The target is a bacterial pathogenicity island protein.

Target sequence: MQKNVIDRKAYQQSKVSEYELLTKYNPKYINSKIKTAQTHIAEMYHMNTSITTCDDILGVVSISYPVDKLVIWITDTKNNLQRFKDDSTINLDNLKQVLTTYTQDEQQQVVRYMQSHGRIKPHELIERLQVDLYNINHNKPLTQADKPQYAMVV

Starting minibinder sequence: SSMLERLLRRSAAAVRAENPAALFLVLFDFVIELNKTPDSDKDKIERILEEVDFLNRFLEYEIRKKQ

Predicted starting complex, target first:
């Protein structure tokens, strides 16, 4: 019983998931996440500056939010965004490197898969891509590492 | 002379070629360049985001046109 579970987990852990392919390796998803995070950070600054209270005795407008917690929150959010940018750069570089080992027809099939959000799926090719991305991310050789590299543009 | 200028030239060429794979690969390099661009260079960031939005819409059109 445990032997079968261990074997299945080891097998499944040797490839990048299809969800990761369609998100973490997709420029449209990455760009959308960056835009959303930048908008969120900008909104945090505006909420802090737009809050005013009046003190009847002092006449001074006081901010009711704890400023130090807001600064920490903004800083943490900016750091998370930077980490996402760094990770997405690695992911896109890895995908680009893997695709140079694919023929131009195979590259077009991957593009159609990505842009159809997985609806048009060449199953054997996508399985190979999932394994190749796992391998390059773990410094292992690609499935066809001895093949010549192909031009990726035009 | 900048990376942005080279990417914009590649983008224009990929659009003229109407080649979905070339368009997709140019998108990779724009997003990578965006990630390497310091937050202080707001003009460059805005220009890249505009081009990525345009290329994504153009790419969707090109894929649907060939159905």
């Amino acid at each position: 019983m445990q032997k079968n579970v261990i074997d299945r987990k080891a097998y499944q852990q040797s490839k990048v998931s299809e969800y990761e392919l369609l998100t973490k390796y997709n420029p449209k998803y990455i760009n959308s996440k960056i835009k959303t995070a930048q908008t969120h950070i900008a909104e945090m600054y505006h909420m802090n500056t737009s809050i005013t209270t009046c003190d009847d005795i002092l006449g001074v407008v006081s901010i009711s939010y704890p400023v130090d917690k807001l600064v920490i929150w903004i800083t943490d959010t900016k750091n998370n965004l930077q980490r996402f940018k760094d990770d997405s750069t690695i992911n896109l570089d890895n995908l680009k490197q893997v695709l140079t080992t694919y023929t131009q027809d195979e590259q077009q099939q991957v593009v159609r898969y990505m842009q159809s959000h997985g609806r048009i799926k060449p199953h054997e090719l996508i399985e190979r891509l999932q394994v190749d991305l796992y391998n390059i991310n773990h410094n292992k050789p690609l499935t066809q590492a001895d093949k010549p590299q192909y031009a990726m543009v035009v | 002379s900048s990376m942005l200028e080279r990417l914009l030239r590649r983008s224009a060429a990929a659009v003229r070629a109407e080649n979905p794979a070339a368009l997709f690969l140019v998108l990779f390099d724009f997003v990578i360049e965006l990630n390497k661009t310091p937050d202080s260079d707001k003009d460059k960031i805005e220009r890249i985001l505009e081009e990525v939005d345009f290329l994504n819409r153009f790419l969707e059109y090109e894929i649907r046109k060939k159905q």

All structures and effects on binding described here are computational predictions, not measurements.

Problem: Binder Asn35 hydrogen-bonds to the target's Ser88, Thr89 and Lys85 backbone, while binder Val52 rests against target Asn31. What do Asn35Gln and Val52Thr do together?

Solution: Computed binding goes down sharply, and the variant has no reliable placement on the target. The longer glutamine may misalign the hydrogen bonds, or the more polar threonine may weaken packing.

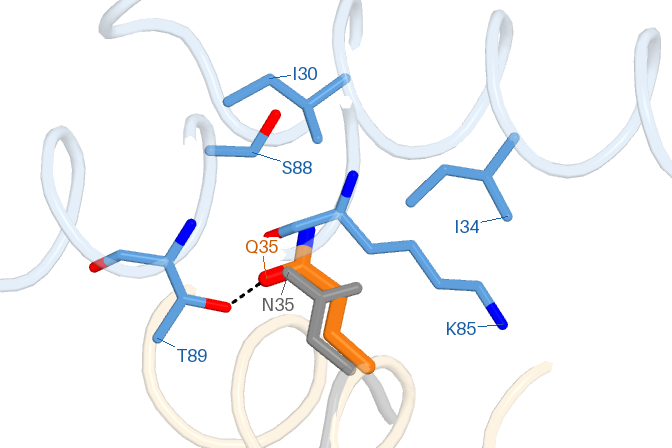
Asn35Gln near target Lys85, Ser88 and Thr89, with the old side chain gray, the new one orange and target residues blue. Throughout, dashed lines are the polar contacts of just the one model drawn; the text follows the consensus of the predictions, so the two can differ.

Problem: How does the starting design respond to Asp53Glu and Leu59His? Its Asp53 forms a salt bridge with target Lys35, and its Leu59 touches target Gln115.

Solution: The pair is predicted to diminish binding, and the new contacts are uncertain. Glutamate keeps the charge, so its extra length or histidine's polar ring may be responsible.

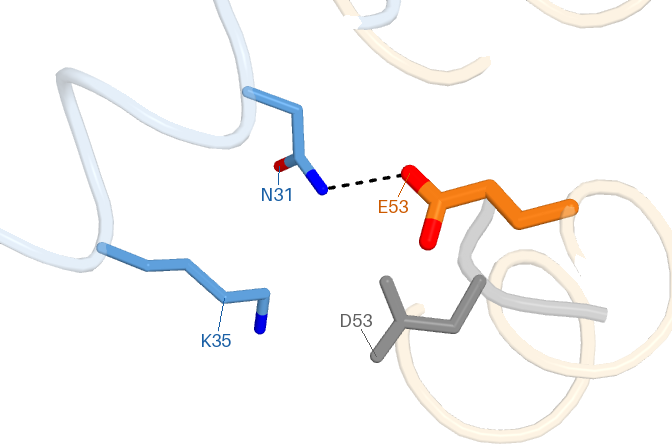
Asp53Glu beside target Asn31 and Lys35.

Problem: Binder Ile32 lies against target Thr89 and Leu92, a helical turn from binder Asn35 and its hydrogen bonds. What if Ile32Leu accompanies Asn35Gln?

Solution: Computed binding drops, leaving no dependable pose. Both changes preserve chemical character while altering shape, which suggests that this patch is sensitive to geometry.

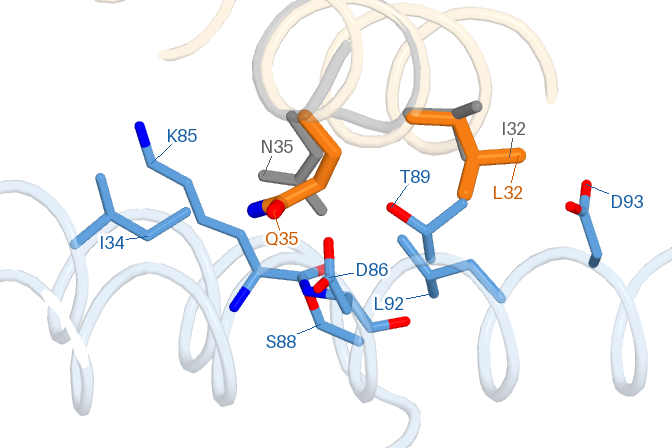
Ile32Leu and Asn35Gln, overlaid on the earlier pose, near target Lys85, Thr89 and Leu92.

Problem: Asn35Glu alters the binder's link to target Lys85, Ser88 and Thr89, and Leu59Asn alters its contact with target Gln115. How does this variant fare?

Solution: It is predicted to diminish binding greatly, and its position on the target is unresolved. Glutamate cannot donate hydrogen bonds as asparagine does, and partly burying its charge may be costly, though Leu59Asn could contribute.

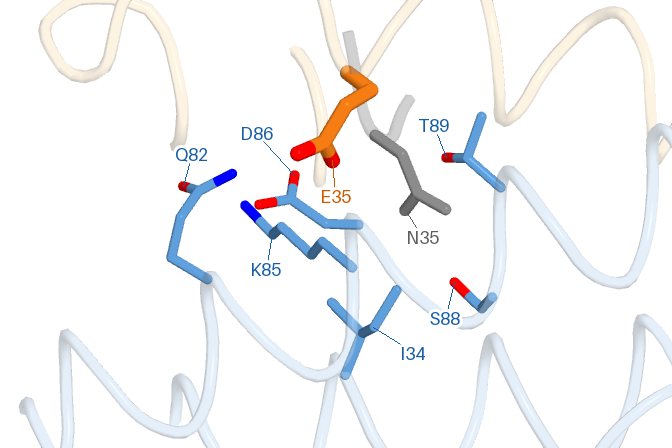
Asn35Glu, overlaid on the earlier pose, near target Lys85, Ser88 and Thr89.

Problem: Binder Phe24 sits among target Pro27, Val111, Met114 and Gln115, and binder Leu59 also meets that glutamine. What follows from Phe24Tyr with Leu59Ser?

Solution: Computed binding holds about level, so the starting design stays. Tyrosine keeps the ring's contacts, and serine hydrogen-bonds to target Gln115, perhaps making up for the lost leucine packing.

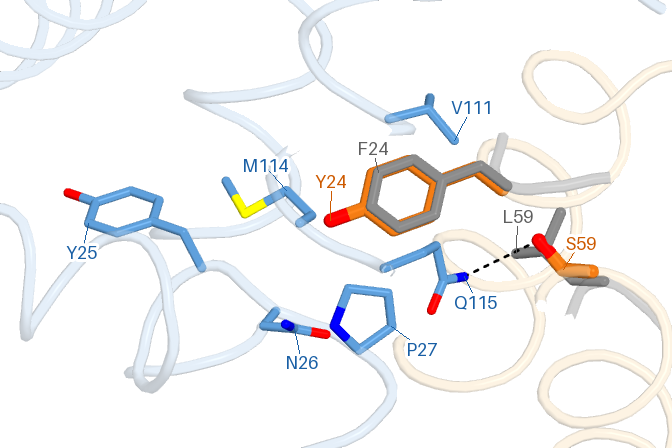
Phe24Tyr and Leu59Ser with target Pro27, Val111, Met114 and Gln115.

Problem: On the binder's third helix, Asn56 touches target Lys28 and Leu59 touches target Gln115. What is the effect of Asn56Asp plus Leu59His?

Solution: Computed binding goes down. Aspartate could in principle pair with the lysine, but no trustworthy pose supports this. Both variants containing Leu59His have lost ground, which casts suspicion on histidine without isolating it.

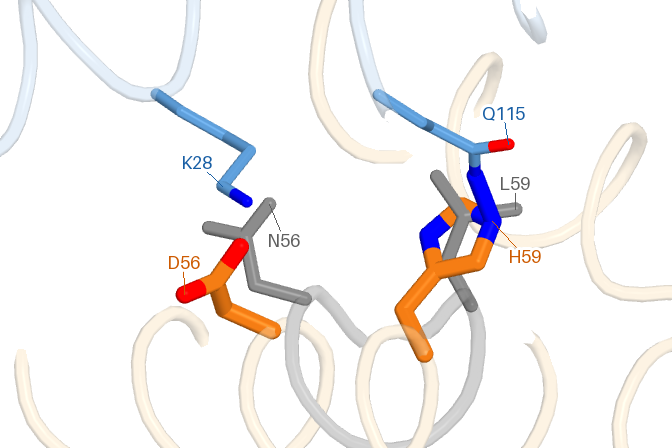
Asn56Asp and Leu59His beside target Lys28 and Gln115.

Problem: Binder Leu49 leans on target Lys35, while binder Asn35 bonds to target Lys85, Ser88 and Thr89. What happens with Asn35Asp and Leu49Phe?

Solution: A steep fall in computed binding follows, with no clear bound arrangement. Aspartate matches asparagine in size, so its charge and lack of a hydrogen-bond donor are plausible causes. The phenylalanine's share cannot be separated here.

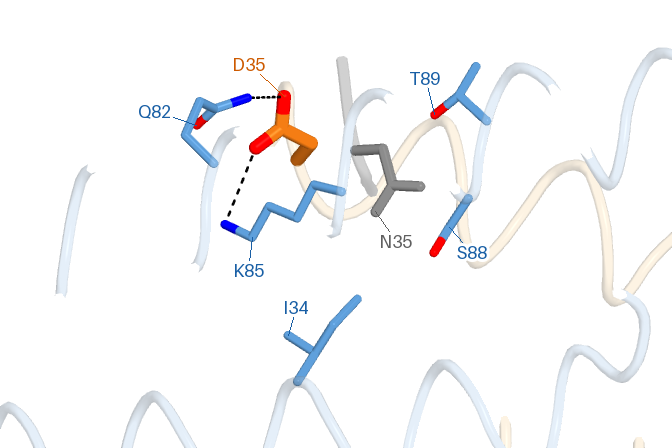
Asn35Asp among target Lys85, Ser88 and Thr89.

Problem: Binder Ala21 only grazes target Gln108 and Val111, and binder Phe24 contacts target Pro27, Val111, Met114 and Gln115. What comes of Ala21Ile with Phe24Tyr?

Solution: This variant is predicted to boost binding, and both changes enter the best design so far. Ile21 fits against target Gln104, Gln107 and Gln108, while Tyr24 retains target Pro27, Val111 and Met114. Isoleucine's added surface is the likelier cause, since the earlier variant with tyrosine brought no gain.

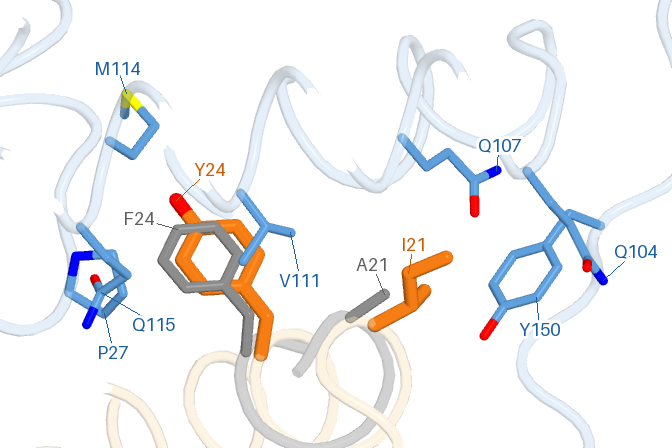
Ala21Ile and Phe24Tyr with target Pro27, Gln104, Gln107, Val111 and Met114.

Problem: In the updated binder, Leu27 contacts target Pro27 and Val52 contacts target Asn31. Where do Leu27Lys and Val52Gly lead?

Solution: They are predicted to diminish binding severely, and no reliable pose emerges. Lysine brings charge to a nonpolar contact, while glycine removes a side chain and tends to loosen helices. Either could explain the loss.

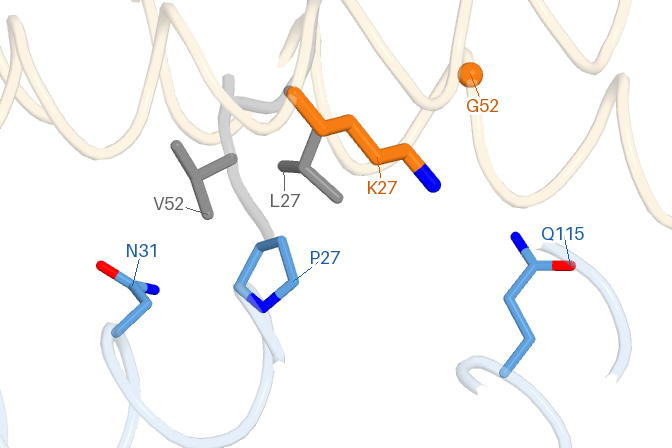
Leu27Lys and Val52Gly near target Pro27 and Asn31.

Problem: Binder Phe28 presses against target Pro27, Leu92, Leu95 and Lys96. What does Phe28Thr do alone?

Solution: Computed binding goes up strongly, and the change is carried forward. Thr28 touches just target Leu92 and Lys96, and binder Glu60 loses its salt bridge to target Lys28. The contacts alone do not explain the gain; possibly the large ring kept the helix from seating comfortably.

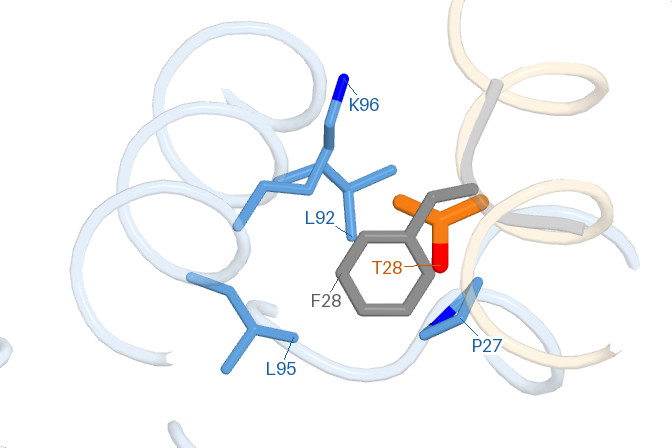
Phe28Thr among target Pro27, Leu92, Leu95 and Lys96.

Problem: The binder's Leu34 meets the target's Ile34. How does Leu34Val compare with the best design so far?

Solution: Predicted binding is essentially unchanged, and leucine stays. Valine makes no lasting target contact, and binder Leu27 parts from target Pro27, suggesting that these contacts contribute little.

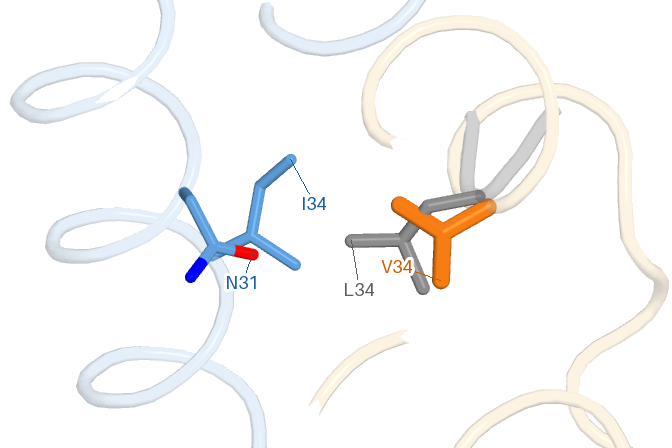
Leu34Val near target Asn31 and Ile34.

Problem: Suppose Leu34Val, at that same contact with target Ile34, is combined with Leu59Phe, where the leucine now touches target Val111 and Gln115. What results?

Solution: This combination is predicted to diminish binding. Val34 again lacks a stable partner, Phe59 keeps leucine's neighbors, and binder Asn56 loses a hydrogen bond to target Gln115. Because Leu34Val alone is neutral, the bulky ring is the probable cause.

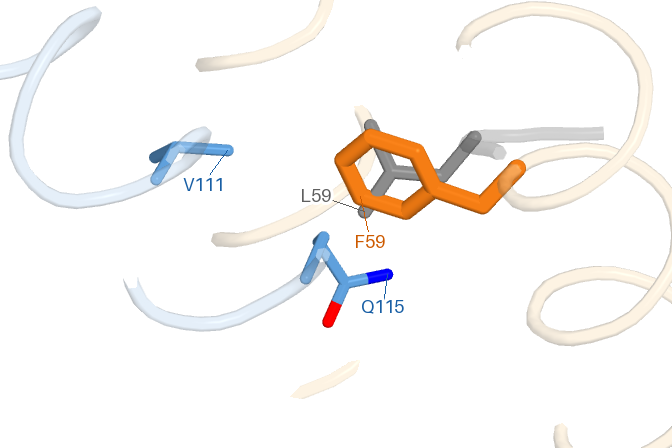
Leu59Phe beside target Val111 and Gln115.

Problem: Binder Ile21 lies along target Gln104, Gln107 and Gln108. What does the isomeric change Ile21Leu do?

Solution: Computed binding declines. Leucine trades target Gln104 for Val153, while binder Asn56 loses its bond to target Gln115 and binder Leu59 leaves target Val111. Isoleucine's branching near the backbone may suit this surface better.

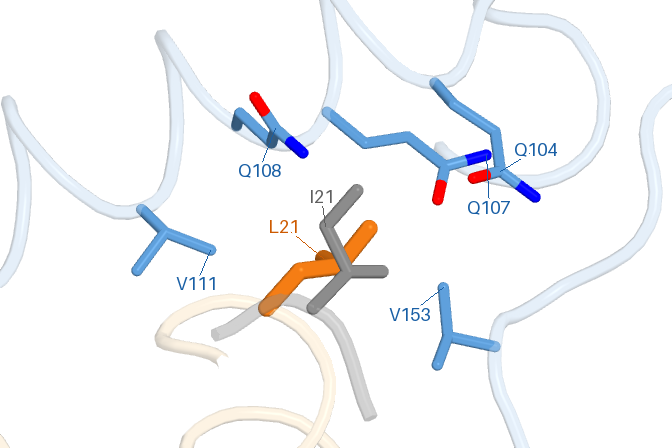
Ile21Leu with target Gln104, Gln107, Gln108 and Val153.

Problem: Ile21Val shortens the binder residue facing those target glutamines, and Asn56Arg replaces one that touches target Lys28 and bonds to target Gln115. What is the net effect?

Solution: Computed binding hardly moves, and neither change is kept. Val21 holds target Gln107 and Gln108, and Arg56 lies against target Lys28 despite their like charges. Binder Asp29 gains contact with target Lys96, perhaps offsetting packing lost at binder Tyr24, Leu34 and Leu59.

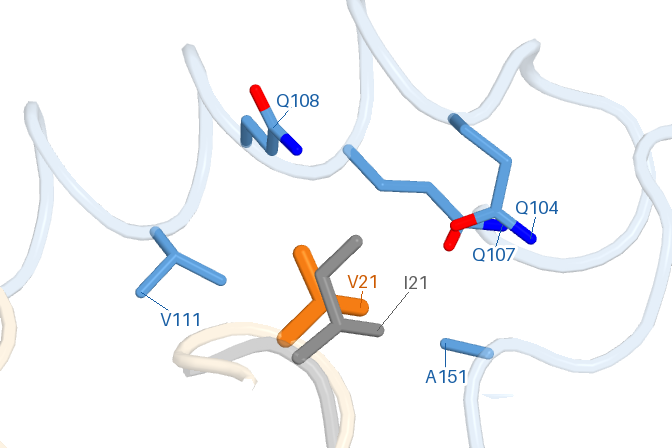
Ile21Val near target Gln104, Gln107 and Gln108.

Problem: Binder Pro20 brushes target Gln108 and Val111, and binder Val31 nestles among target Pro27, Ile30 and Leu92. How do Pro20Asn and Val31Met perform?

Solution: Together they are predicted to diminish binding. Asn20 only skims target Val111, and Met31 exchanges target Leu92 for Asn31. New contacts elsewhere, including binder Glu60's salt bridge to target Lys28, do not compensate. The nonpolar patch may prefer compact valine.

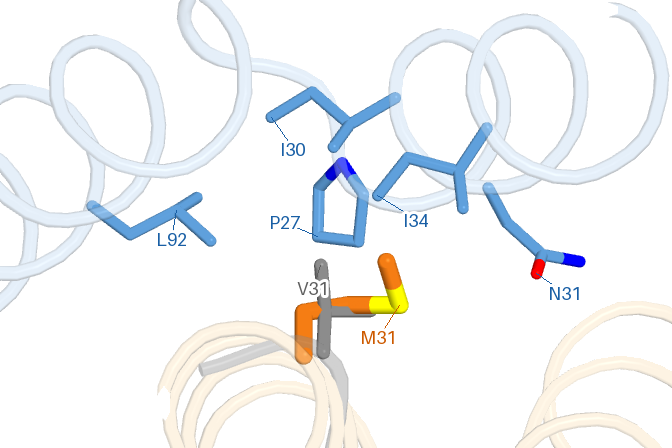
Val31Met among target Pro27, Ile30, Asn31 and Leu92.

Problem: What about Pro20Glu with Tyr24Phe? The binder's proline scarcely reaches target Gln108 and Val111, while its tyrosine contacts target Pro27, Leu95, Val111, Met114 and Gln115.

Solution: Computed binding goes up, and both changes join the best design so far. Glu20 hydrogen-bonds to target Gln108 and forms a salt bridge with target Arg112. Phe24 keeps the same partners, and binder Thr28 gains target Pro27. The new polar links probably help, although glutamate is not tested alone.

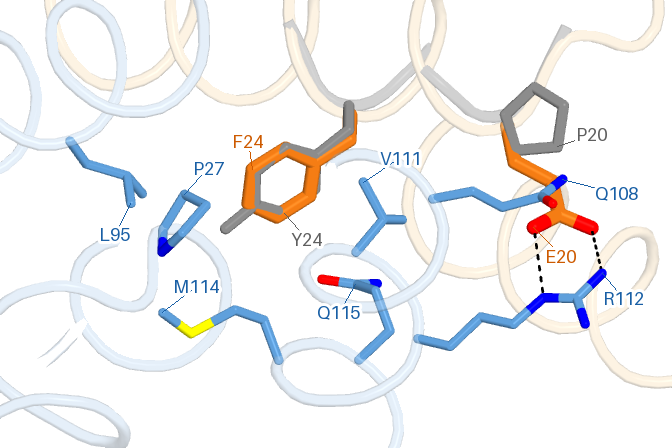
Pro20Glu and Tyr24Phe with target Pro27, Gln108, Val111 and Arg112.

Problem: Binder Asn35 still bonds to target Lys85, Ser88 and Thr89, and binder Leu49 still touches target Lys35. What do Asn35Leu and Leu49Phe bring?

Solution: Predicted binding stays about the same, so neither is adopted. Leu35 packs against asparagine's former partners plus target Ile30 and Ile34, and Phe49 spreads over target Asn31, Ile34, Lys35 and Gln38. Added packing may replace the hydrogen bonds. This also points to aspartate as the likelier liability in the earlier pairing with Leu49Phe.

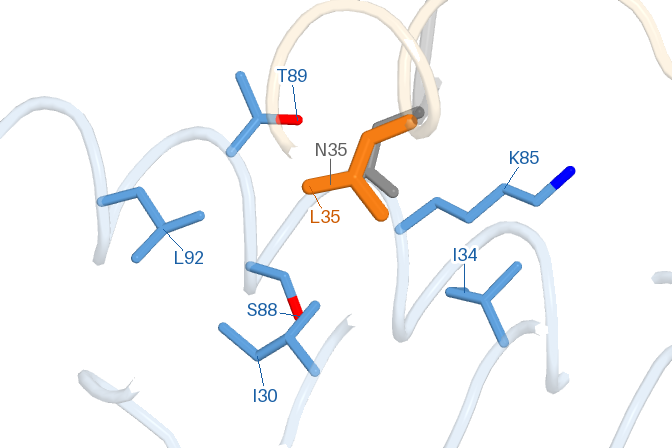
Asn35Leu among target Ile30, Ile34, Lys85, Ser88 and Thr89.

Problem: Binder Leu59 rests on target Val111 and Gln115, and the binder's terminal Gln67 lightly meets target Ile120. How do Leu59Lys and Gln67Ala fare?

Solution: Computed binding goes down markedly. Ala67 settles against target Ile120, but Lys59 hardly reaches target Gln115. Although some contacts form elsewhere, binder Ile21, Phe24 and Leu34 each lose packing. A charge near target Val111 and Arg112 may be unfavorable enough to shift the binder.

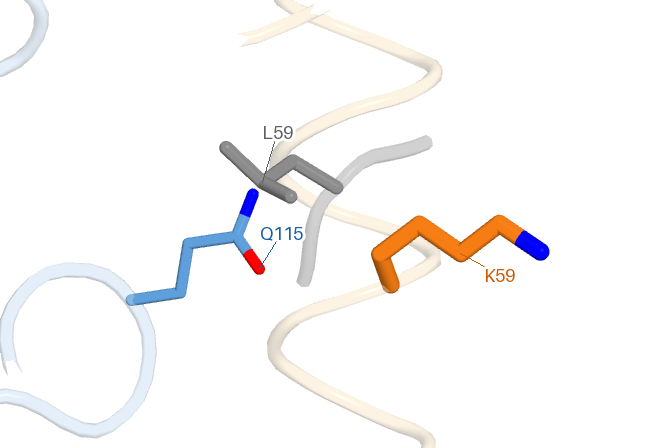
Leu59Lys beside target Gln115, with the old binder overlaid on the new pose.

The best design overall carries Pro20Glu, Ala21Ile and Phe28Thr, and its computed binding is far above that of the start.

Final sequence: SSMLERLLRRSAAAVRAENEIALFLVLTDFVIELNKTPDSDKDKIERILEEVDFLNRFLEYEIRKKQ

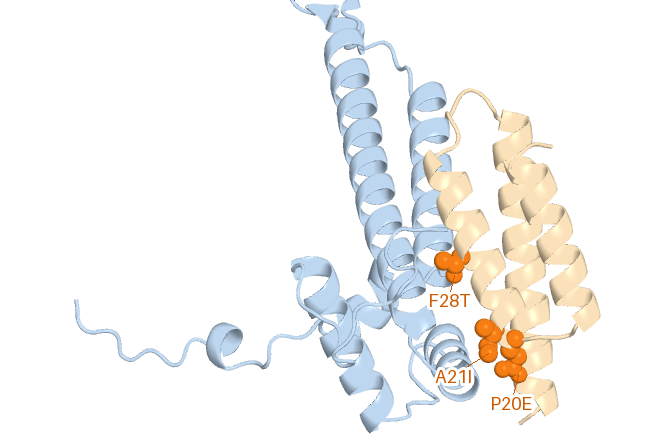
The final complex, with the target pale blue, the binder pale orange and the side chains from Pro20Glu, Ala21Ile and Phe28Thr as orange spheres.

The predictions favor a binder whose second helix carries most of the interface. At one end, they favor Glu20 facing target Gln108 and Arg112, a beta-branched residue such as Ile21 along the target's glutamines, and an aromatic ring at binder position 24 against target Pro27, Val111 and Met114. The clearest preference is for small threonine over phenylalanine at binder position 28, beside target Leu92 and Lys96.

Farther along, the favored binder keeps compact Val31 and hydrogen-bonding Asn35, with Leu35 an equal alternative when paired with Phe49. On its third helix, Leu59 covers target Val111 and Gln115, though serine is tolerated in an earlier variant.

The predictions argue against leucine at binder position 21. On the weaker evidence of paired changes, they also disfavor glutamine or an acid at 35, methionine at 31, Lys27 together with Gly52, and histidine, phenylalanine or lysine at 59.